# Shaping an antibody Fv against an acyl carrier protein

The target is an acyl carrier protein from Actinomycetes: MADRQYIVESVQQRLREVVPDLREETLDADKDLREFAGFDSLGVLEILVWLESEFSLVIPDEELNIDNFSSVGKMADYVVDHR

The starting Fv, with heavy (HC) and light (LC) chains each numbered sequentially: VH: QVQLVQSGAEVKKPGSSVKVSCKASGGSISNYGVSWVRQAPGQGLEWMGWISLELGRTNYAQKFQGRVIITADESSNTAYMELNSLKSEDTAVYYCAKDLGPELLGQLPIYLGAMDIWGQGTMVTVSS VL: DIVLTQTPLSLPVSLGDQASISCRSSQSLLTRLQKNELHWYLQKPGQSPKLLIYKASDRASGVPDRFSGSGSGTDFTLKISRVEAEDLGVYFCSQLFSGLRITFGAGTKLELK

Co-folded model of the target and the binder:
Amino acid sequence: MADRQYIVESVQQRLREVVPDLREETLDADKDLREFAGFDSLGVLEILVWLESEFSLVIPDEELNIDNFSSVGKMADYVVDHR
Amino acid sequence: QVQLVQSGAEVKKPGSSVKVSCKASGGSISNYGVSWVRQAPGQGLEWMGWISLELGRTNYAQKFQGRVIITADESSNTAYMELNSLKSEDTAVYYCAKDLGPELLGQLPIYLGAMDIWGQGTMVTVSS
Amino acid sequence: DIVLTQTPLSLPVSLGDQASISCRSSQSLLTRLQKNELHWYLQKPGQSPKLLIYKASDRASGVPDRFSGSGSGTDFTLKISRVEAEDLGVYFCSQLFSGLRITFGAGTKLELK
């Protein structure tokens, strides 16, 4: 299995745990998470805190925005590109 | 400078609803995160939920999900909290409070959860 | 949800005493991006709560410097160097870390002996 697929599945699981509106969602990799009511700046911050810890990343301030992390696929691609 | 003035005390019957208002002055409510916190007699503080007009978002405590509706009207500079299906245990003082934020973390507007300005409180009594 | 445990629940003092109140979080409130978003409030009888300390150690506007906050991660402390009559009331800690939900400690009543 590609490392990217593992990351996608890990991100999906974490999102369901921390954003209640996403708990029962399929979260296809290209789905725009901004369409969900529970996906706000605090939810994004929690996911980014987890991404940094889980994958040993440091996200520069200029990249801390919702657009860069608006889908599971974008989050997984970020991890692949910066690990 | 920022002040929050809440609507007056209410007496309600079980099964009814209450809607408490929180009018802001000294700035636009669209610039603030507003939380609602309640305190039953002799008890501690219990967060109910939060709204940001800038983000177009609300968040509710799990305990109140499905019973509480938090809204805001920019034209009247007023936030509202509506609690449905009232029970005697909902008897409490209800506060609105302004978040000290938002601050930026990178390009993310982050609310601190530190409530620096509080309304005077609204007593809601639920009795049969 | 993050549980905040305050100790003691009641703290009898004499005026002029130093007072120390603890707040312990069920999980760490410290990461590289979120740093100790733990806040302290005082509620005097019949009044709304007032913010004293935010982000563990920053004094809110107008708060006297006899109030200080410290701690990191899971263990936080509010200290009052010399208790005055106006400091009596109930102290609450609160947090906003991951999960998008604010929680409060149960409160600590600071009262005269």

All structures and binding changes here are computed predictions, not measurements.

## CDR-H3 and the light-chain loops

The first trial combines LC Q34M + S98L. LC Gln34 in CDR-L1 rests against target Leu45, and LC Ser98 in CDR-L3 against target Glu46. The prediction calls binding improved, so this variant becomes the template, the best design so far and the base for further substitutions.

LC Met34 keeps the Leu45 contact, while LC Leu98 reaches target Leu45 and Val49 as well as Glu46. Nonpolar side chains probably suit this greasy helical surface, though neither substitution can be credited alone.

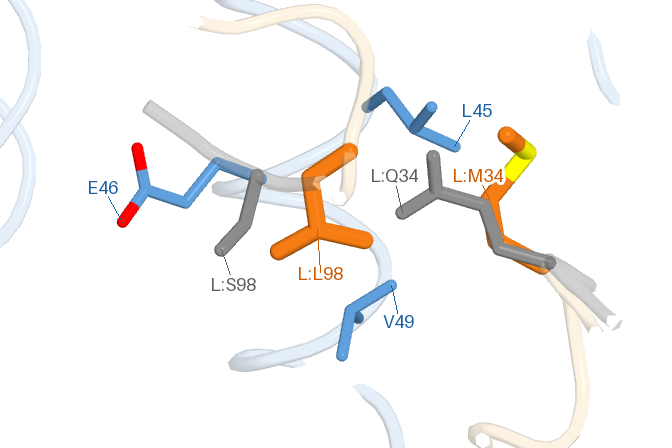
LC Q34M + S98L by target Leu45, Glu46 and Val49, with the old binder overlaid on the new pose (old side chains gray, new ones orange, target residues blue). Only one of the repeated predictions is pictured each time, with dashes for its possible hydrogen bonds; the text goes by what most predictions agree on, which may be fewer bonds.

Next comes HC L108Y + LC R32K. HC Leu108 in CDR-H3 nestles against target Val44, Leu64 and Asn65. LC Arg32 forms a salt bridge with target Glu52, touches Val58 and hydrogen-bonds to the Ile59 backbone. For this pair, predicted binding is much lower, and the template stands.

No reliable pose emerges. Tyrosine may be too bulky, or lysine may fail to reproduce arginine's spread of hydrogen bonds.

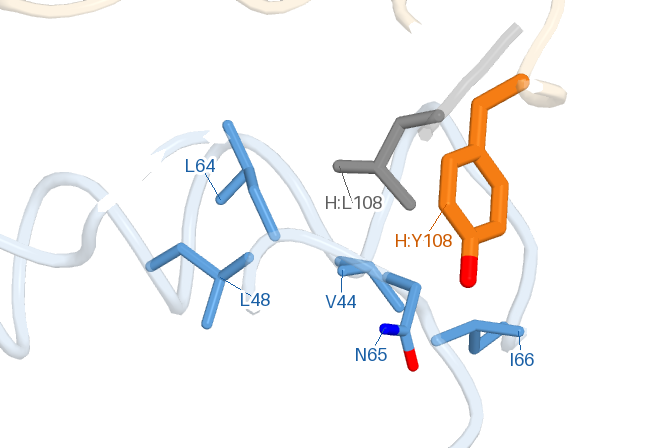
HC L108Y overlaid on the earlier pose, near target Val44, Leu64 and Asn65.

In HC P109L + LC T31H, the old proline hydrogen-bonds through its backbone to target Ser41, and the threonine touches target Val49. The computed verdict is improved binding, and both substitutions enter the template.

HC Leu109 preserves the backbone bond, and HC Leu108 gains target Leu45. LC His31 lies against target Val49 and Glu52 and hydrogen-bonds to Ser53 and the Val49 backbone. Histidine's longer reach may help, although its hydrogen bonds do not persist in later models.

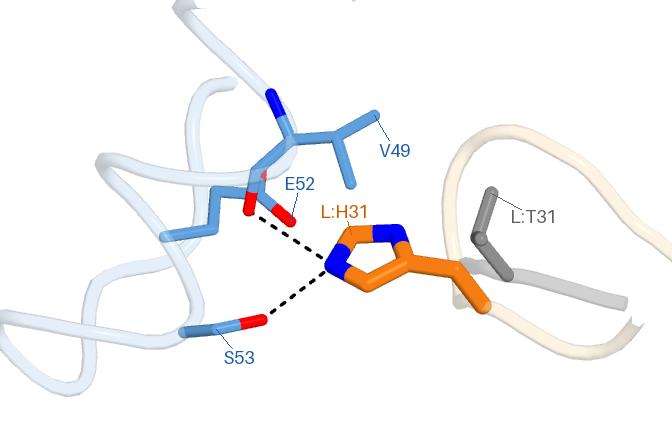
LC T31H beside target Val49, Glu52 and Ser53.

HC L112P + LC L100Y replaces two leucines: HC Leu112 has no stable target contact, while LC Leu100 touches target Leu42. Once both substitutions are in the sequence, affinity is expected to be higher, and they join the template.

HC Pro112 also lacks a stable contact, LC Tyr100 only grazes Leu42, and HC Ile110 gains target Ser41. These contacts hardly explain the gain; proline might help by stiffening CDR-H3.

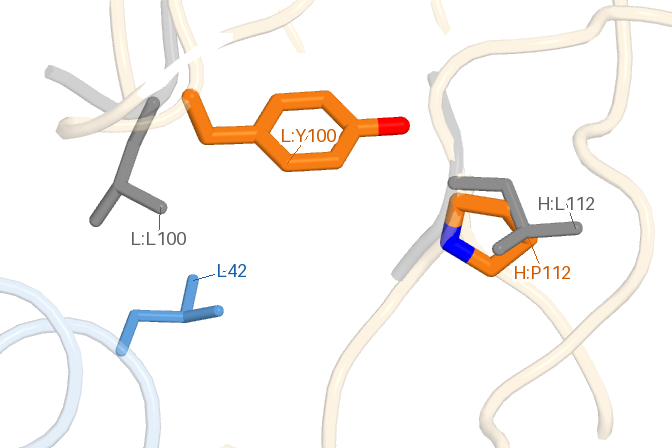
HC L112P + LC L100Y, shown with target Leu42.

## The target surface from Asp40 to Glu52

LC L33I + L98W alters two residues that meet target Val49. LC Leu33 also touches target Leu45 and Glu52, and LC Leu98 touches Glu46. The prediction calls binding greatly weakened relative to the template, which is retained.

LC Ile33 loses Glu52, while LC Trp98 adds Leu45. LC Arg32 gains a salt bridge to target Asp61, but HC Arg57 no longer rests on target Asp40, nor HC Ile110 on Ser41. The altered shapes may shift how the whole Fv sits.

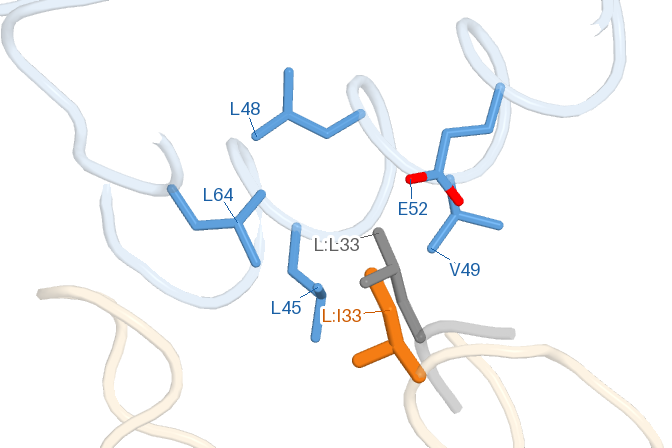
LC L33I among target Leu45, Val49 and Glu52.

HC L55W + LC L98R replaces a CDR-H2 leucine touching target Leu42 and the CDR-L3 leucine on target Glu46 and Val49. For this variant, modelled binding is far lower, and it is dropped.

HC Trp55 spreads across target Asp40, Ser41 and Leu42. LC Arg98 gives up the leucine's contacts and approaches target Arg14, where repulsion between positive charges is a plausible cost.

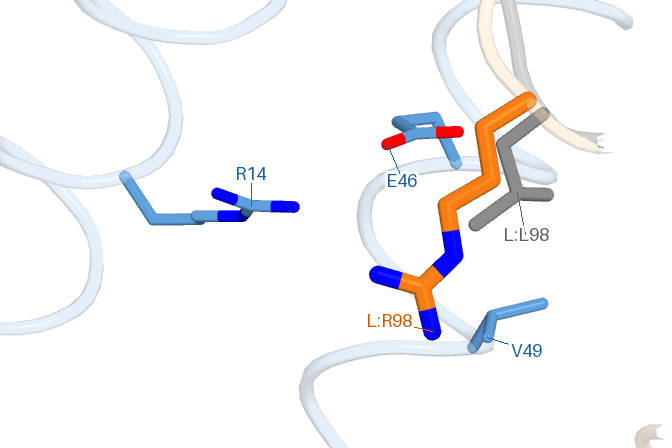
LC L98R with target Arg14, Glu46 and Val49.

The next trial is HC L109Y + LC L98R. HC Leu109 supplies the backbone bond to target Ser41, and LC Leu98 covers target Glu46 and Val49. The predicted verdict is much worse binding, so neither is kept.

The complex cannot be modelled with confidence. Both pairs containing LC Arg98 fare badly, which casts suspicion on that charge without isolating it.

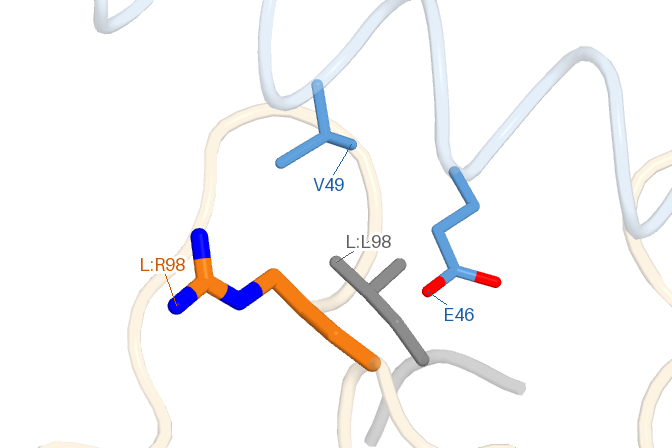
LC L98R superimposed on the earlier pose, by target Glu46 and Val49.

HC R57Y + LC R32S exchanges two arginines, which form salt bridges with target Asp40 and Glu52 respectively. With these substitutions in place, affinity is expected to be far lower, and the template stays.

There is no dependable pose to inspect. Neither replacement is charged, so the loss of pairing with the target's acids is a likely cause.

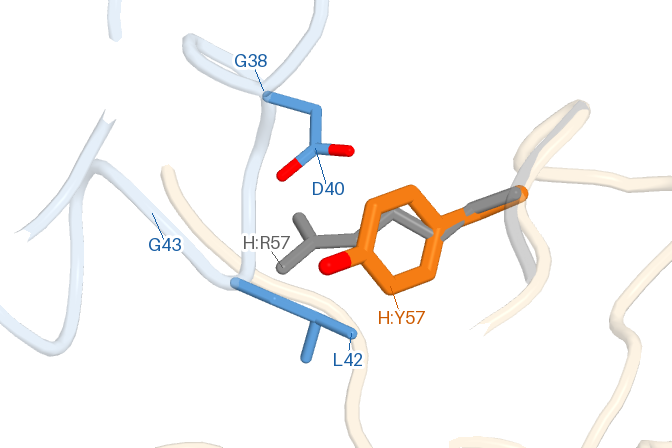
HC R57Y overlaid on the earlier pose, near target Asp40 and Leu42.

In HC W50L + LC L33Y, the original CDR-H2 tryptophan leans on target Leu42, and the leucine on target Leu45, Val49 and Glu52. The computed call is sharply weakened binding, and the pair is set aside.

LC Tyr33 keeps those contacts, adds target Leu64 and hydrogen-bonds to Glu52. However, HC Leu50 loses Leu42, HC Ile110 loses Ser41 and LC Arg32 loses Val58. The local gains apparently cannot repay losses across the interface.

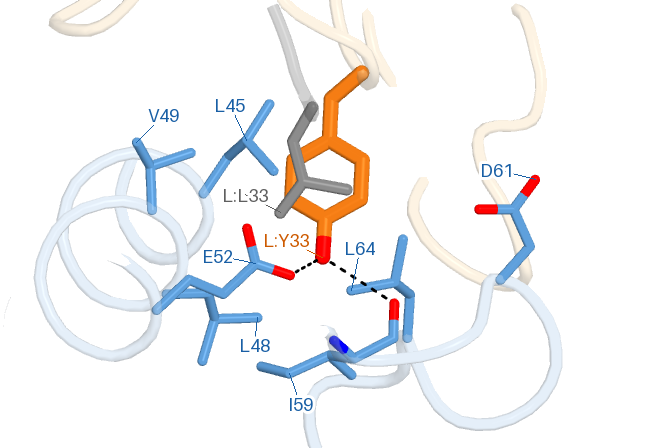
LC L33Y among target Leu45, Val49, Glu52 and Leu64.

## CDR-L1 and the heavy-chain loops

HC Y111M + LC R32W changes a CDR-H3 tyrosine that just brushes target Leu42 and the arginine paired with target Glu52. For this combination, predicted binding is much lower, leaving the template in place.

The pose is uncertain, but tryptophan cannot form a salt bridge, and its rigid ring may fit poorly where a flexible arginine lay.

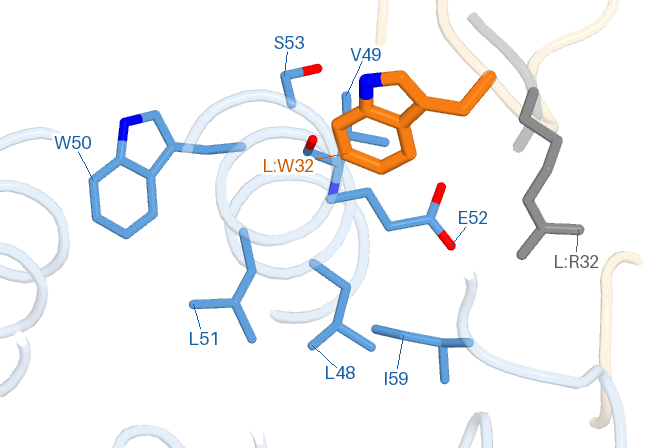
LC R32W placed on the earlier pose, near target Val49, Glu52 and Ile59.

HC L109T + LC H31F revisits the residues that bond to target Ser41 and touch target Val49, respectively. The modelled verdict is greatly worsened binding, and both are discarded.

No trustworthy structure reveals why. Threonine's branching might disturb the loop backbone, or phenylalanine might suit the polar edge near target Ser53 less well.

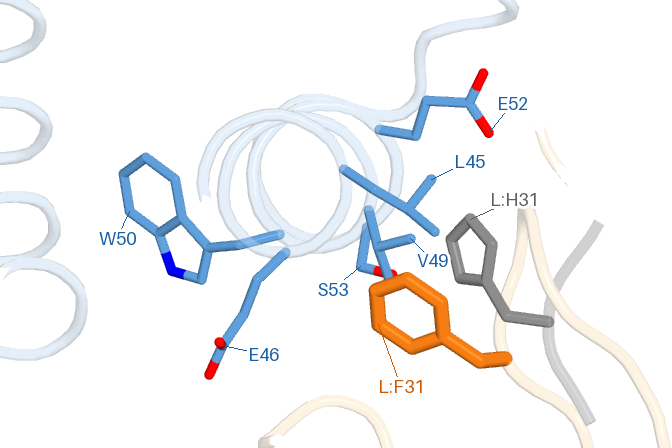
LC H31F overlaid on the earlier pose, beside target Val49, Glu52 and Ser53.

In HC L108T + LC L33K, both original leucines touch target Leu45. HC Leu108 also meets target Ser41, Val44, Leu64 and Asn65, and LC Leu33 meets Val49 and Glu52. Once they are replaced, expected affinity is far lower, so the template holds.

The binding geometry is unresolved. A small polar group and a charged one are probably poor partners for this largely nonpolar patch.

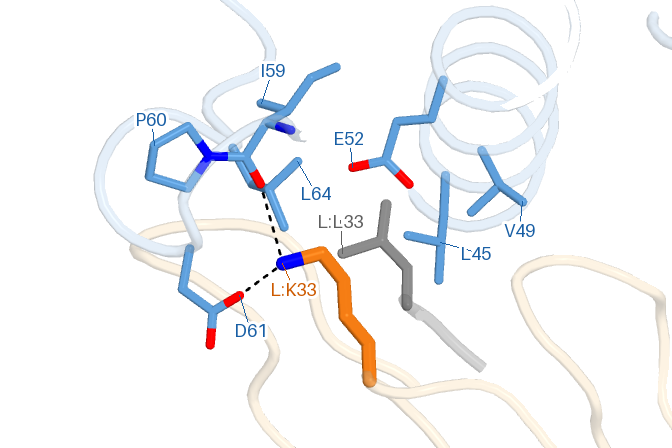
LC L33K with target Leu45, Val49, Glu52 and Leu64.

HC Y32F + L100R alters positions in CDR-H1 and CDR-H3 that have no consistent target contact. The prediction calls binding about unchanged, and the template is kept.

Neither new residue engages the target, which probably explains the tolerance. HC Ile110 loses target Ser41 here too, suggesting that this contact alone matters little.

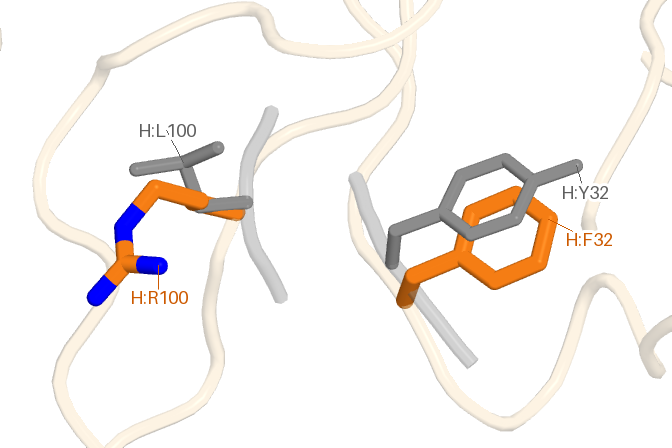
HC Y32F + L100R, with no target residue near enough to draw.

HC L108F + L109I changes neighbors in CDR-H3: the first lies against target Val44, Leu45 and Leu64, among others, and the second bonds to target Ser41. For this pair, computed binding is much lower, and it is not carried forward.

HC Ile109 retains the backbone bond. HC Phe108 reaches target Leu48 and Ile66 but leaves Leu45, and HC Ile110 loses both Ser41 and Leu45. The larger ring or the branched neighbor may displace the loop.

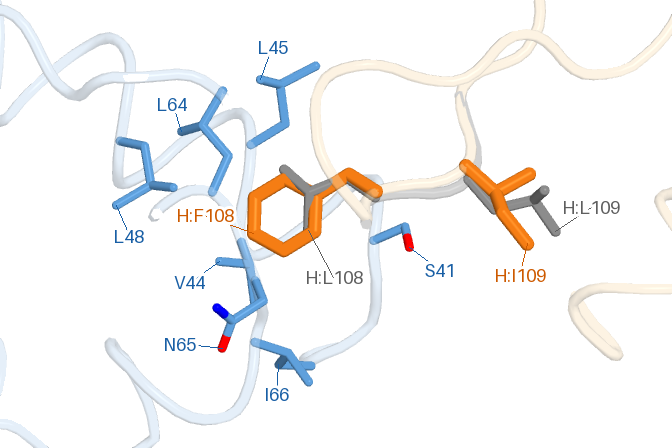
HC L108F + L109I by target Ser41, Leu45, Leu48 and Ile66.

LC H31S + R32I replaces the histidine on target Val49 and the arginine that engages target Glu52, Val58 and Ile59. The predicted verdict is far worse binding, and the template remains.

LC Ser31 has no stable contact, and LC Ile32 merely skims Glu52. Losing the salt bridge and backbone hydrogen bond probably loosens CDR-L1.

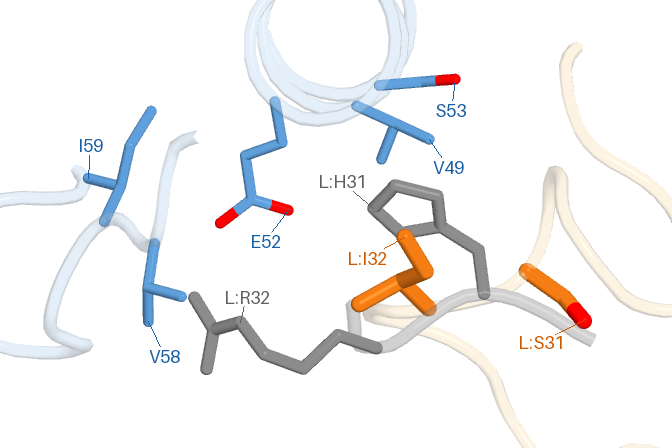
LC H31S + R32I near target Val49, Glu52, Val58 and Ile59.

HC L109N + LC L33I changes the leucine bonded to target Ser41 and the one on target Leu45, Val49 and Glu52. With both in the sequence, affinity is predicted to be much lower, and neither is adopted.

HC Asn109 keeps the bond, and LC Ile33 keeps its partners and adds target Leu64, so the contacts do not explain the drop.

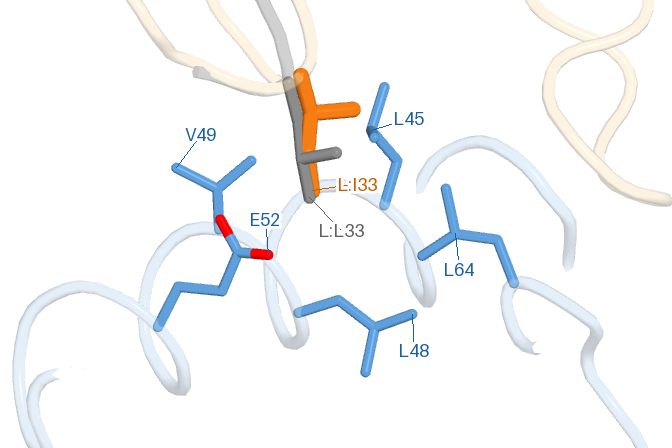
LC L33I against target Leu45, Val49, Glu52 and Leu64.

## The whole interface

The best design carries HC P109L + L112P and LC T31H + Q34M + S98L + L100Y, and is predicted to bind far better than the start, with a confidently modelled interface.

Its sequence is: VH: QVQLVQSGAEVKKPGSSVKVSCKASGGSISNYGVSWVRQAPGQGLEWMGWISLELGRTNYAQKFQGRVIITADESSNTAYMELNSLKSEDTAVYYCAKDLGPELLGQLLIYPGAMDIWGQGTMVTVSS VL: DIVLTQTPLSLPVSLGDQASISCRSSQSLLHRLMKNELHWYLQKPGQSPKLLIYKASDRASGVPDRFSGSGSGTDFTLKISRVEAEDLGVYFCSQLFLGYRITFGAGTKLELK

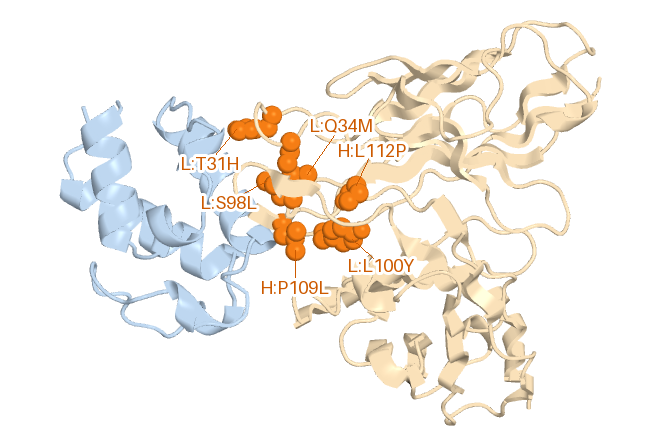
The final complex, with the target pale blue, the binder pale orange and the substituted side chains as orange spheres.

The predictions favor nonpolar cover for the target's helical surface: leucines at HC 108, LC 33 and LC 98 and methionine at LC 34, around target Val44, Leu45, Val49 and Leu64. LC His31 and HC Leu105 border this patch, while HC Trp50 and Leu55 cover target Leu42.

They also favor keeping HC Arg57 paired with target Asp40 and LC Arg32 with target Glu52, along with a CDR-H3 shape that lets the backbones of HC Gln107 and Leu109 bond to target Leu64 and Ser41.

They disfavor replacing LC Arg32, putting a positive charge at LC 98, or exchanging the central leucines for aromatic, beta-branched or polar residues, even when new contacts appear. Because every trial pairs two substitutions, these preferences for individual positions remain inferences.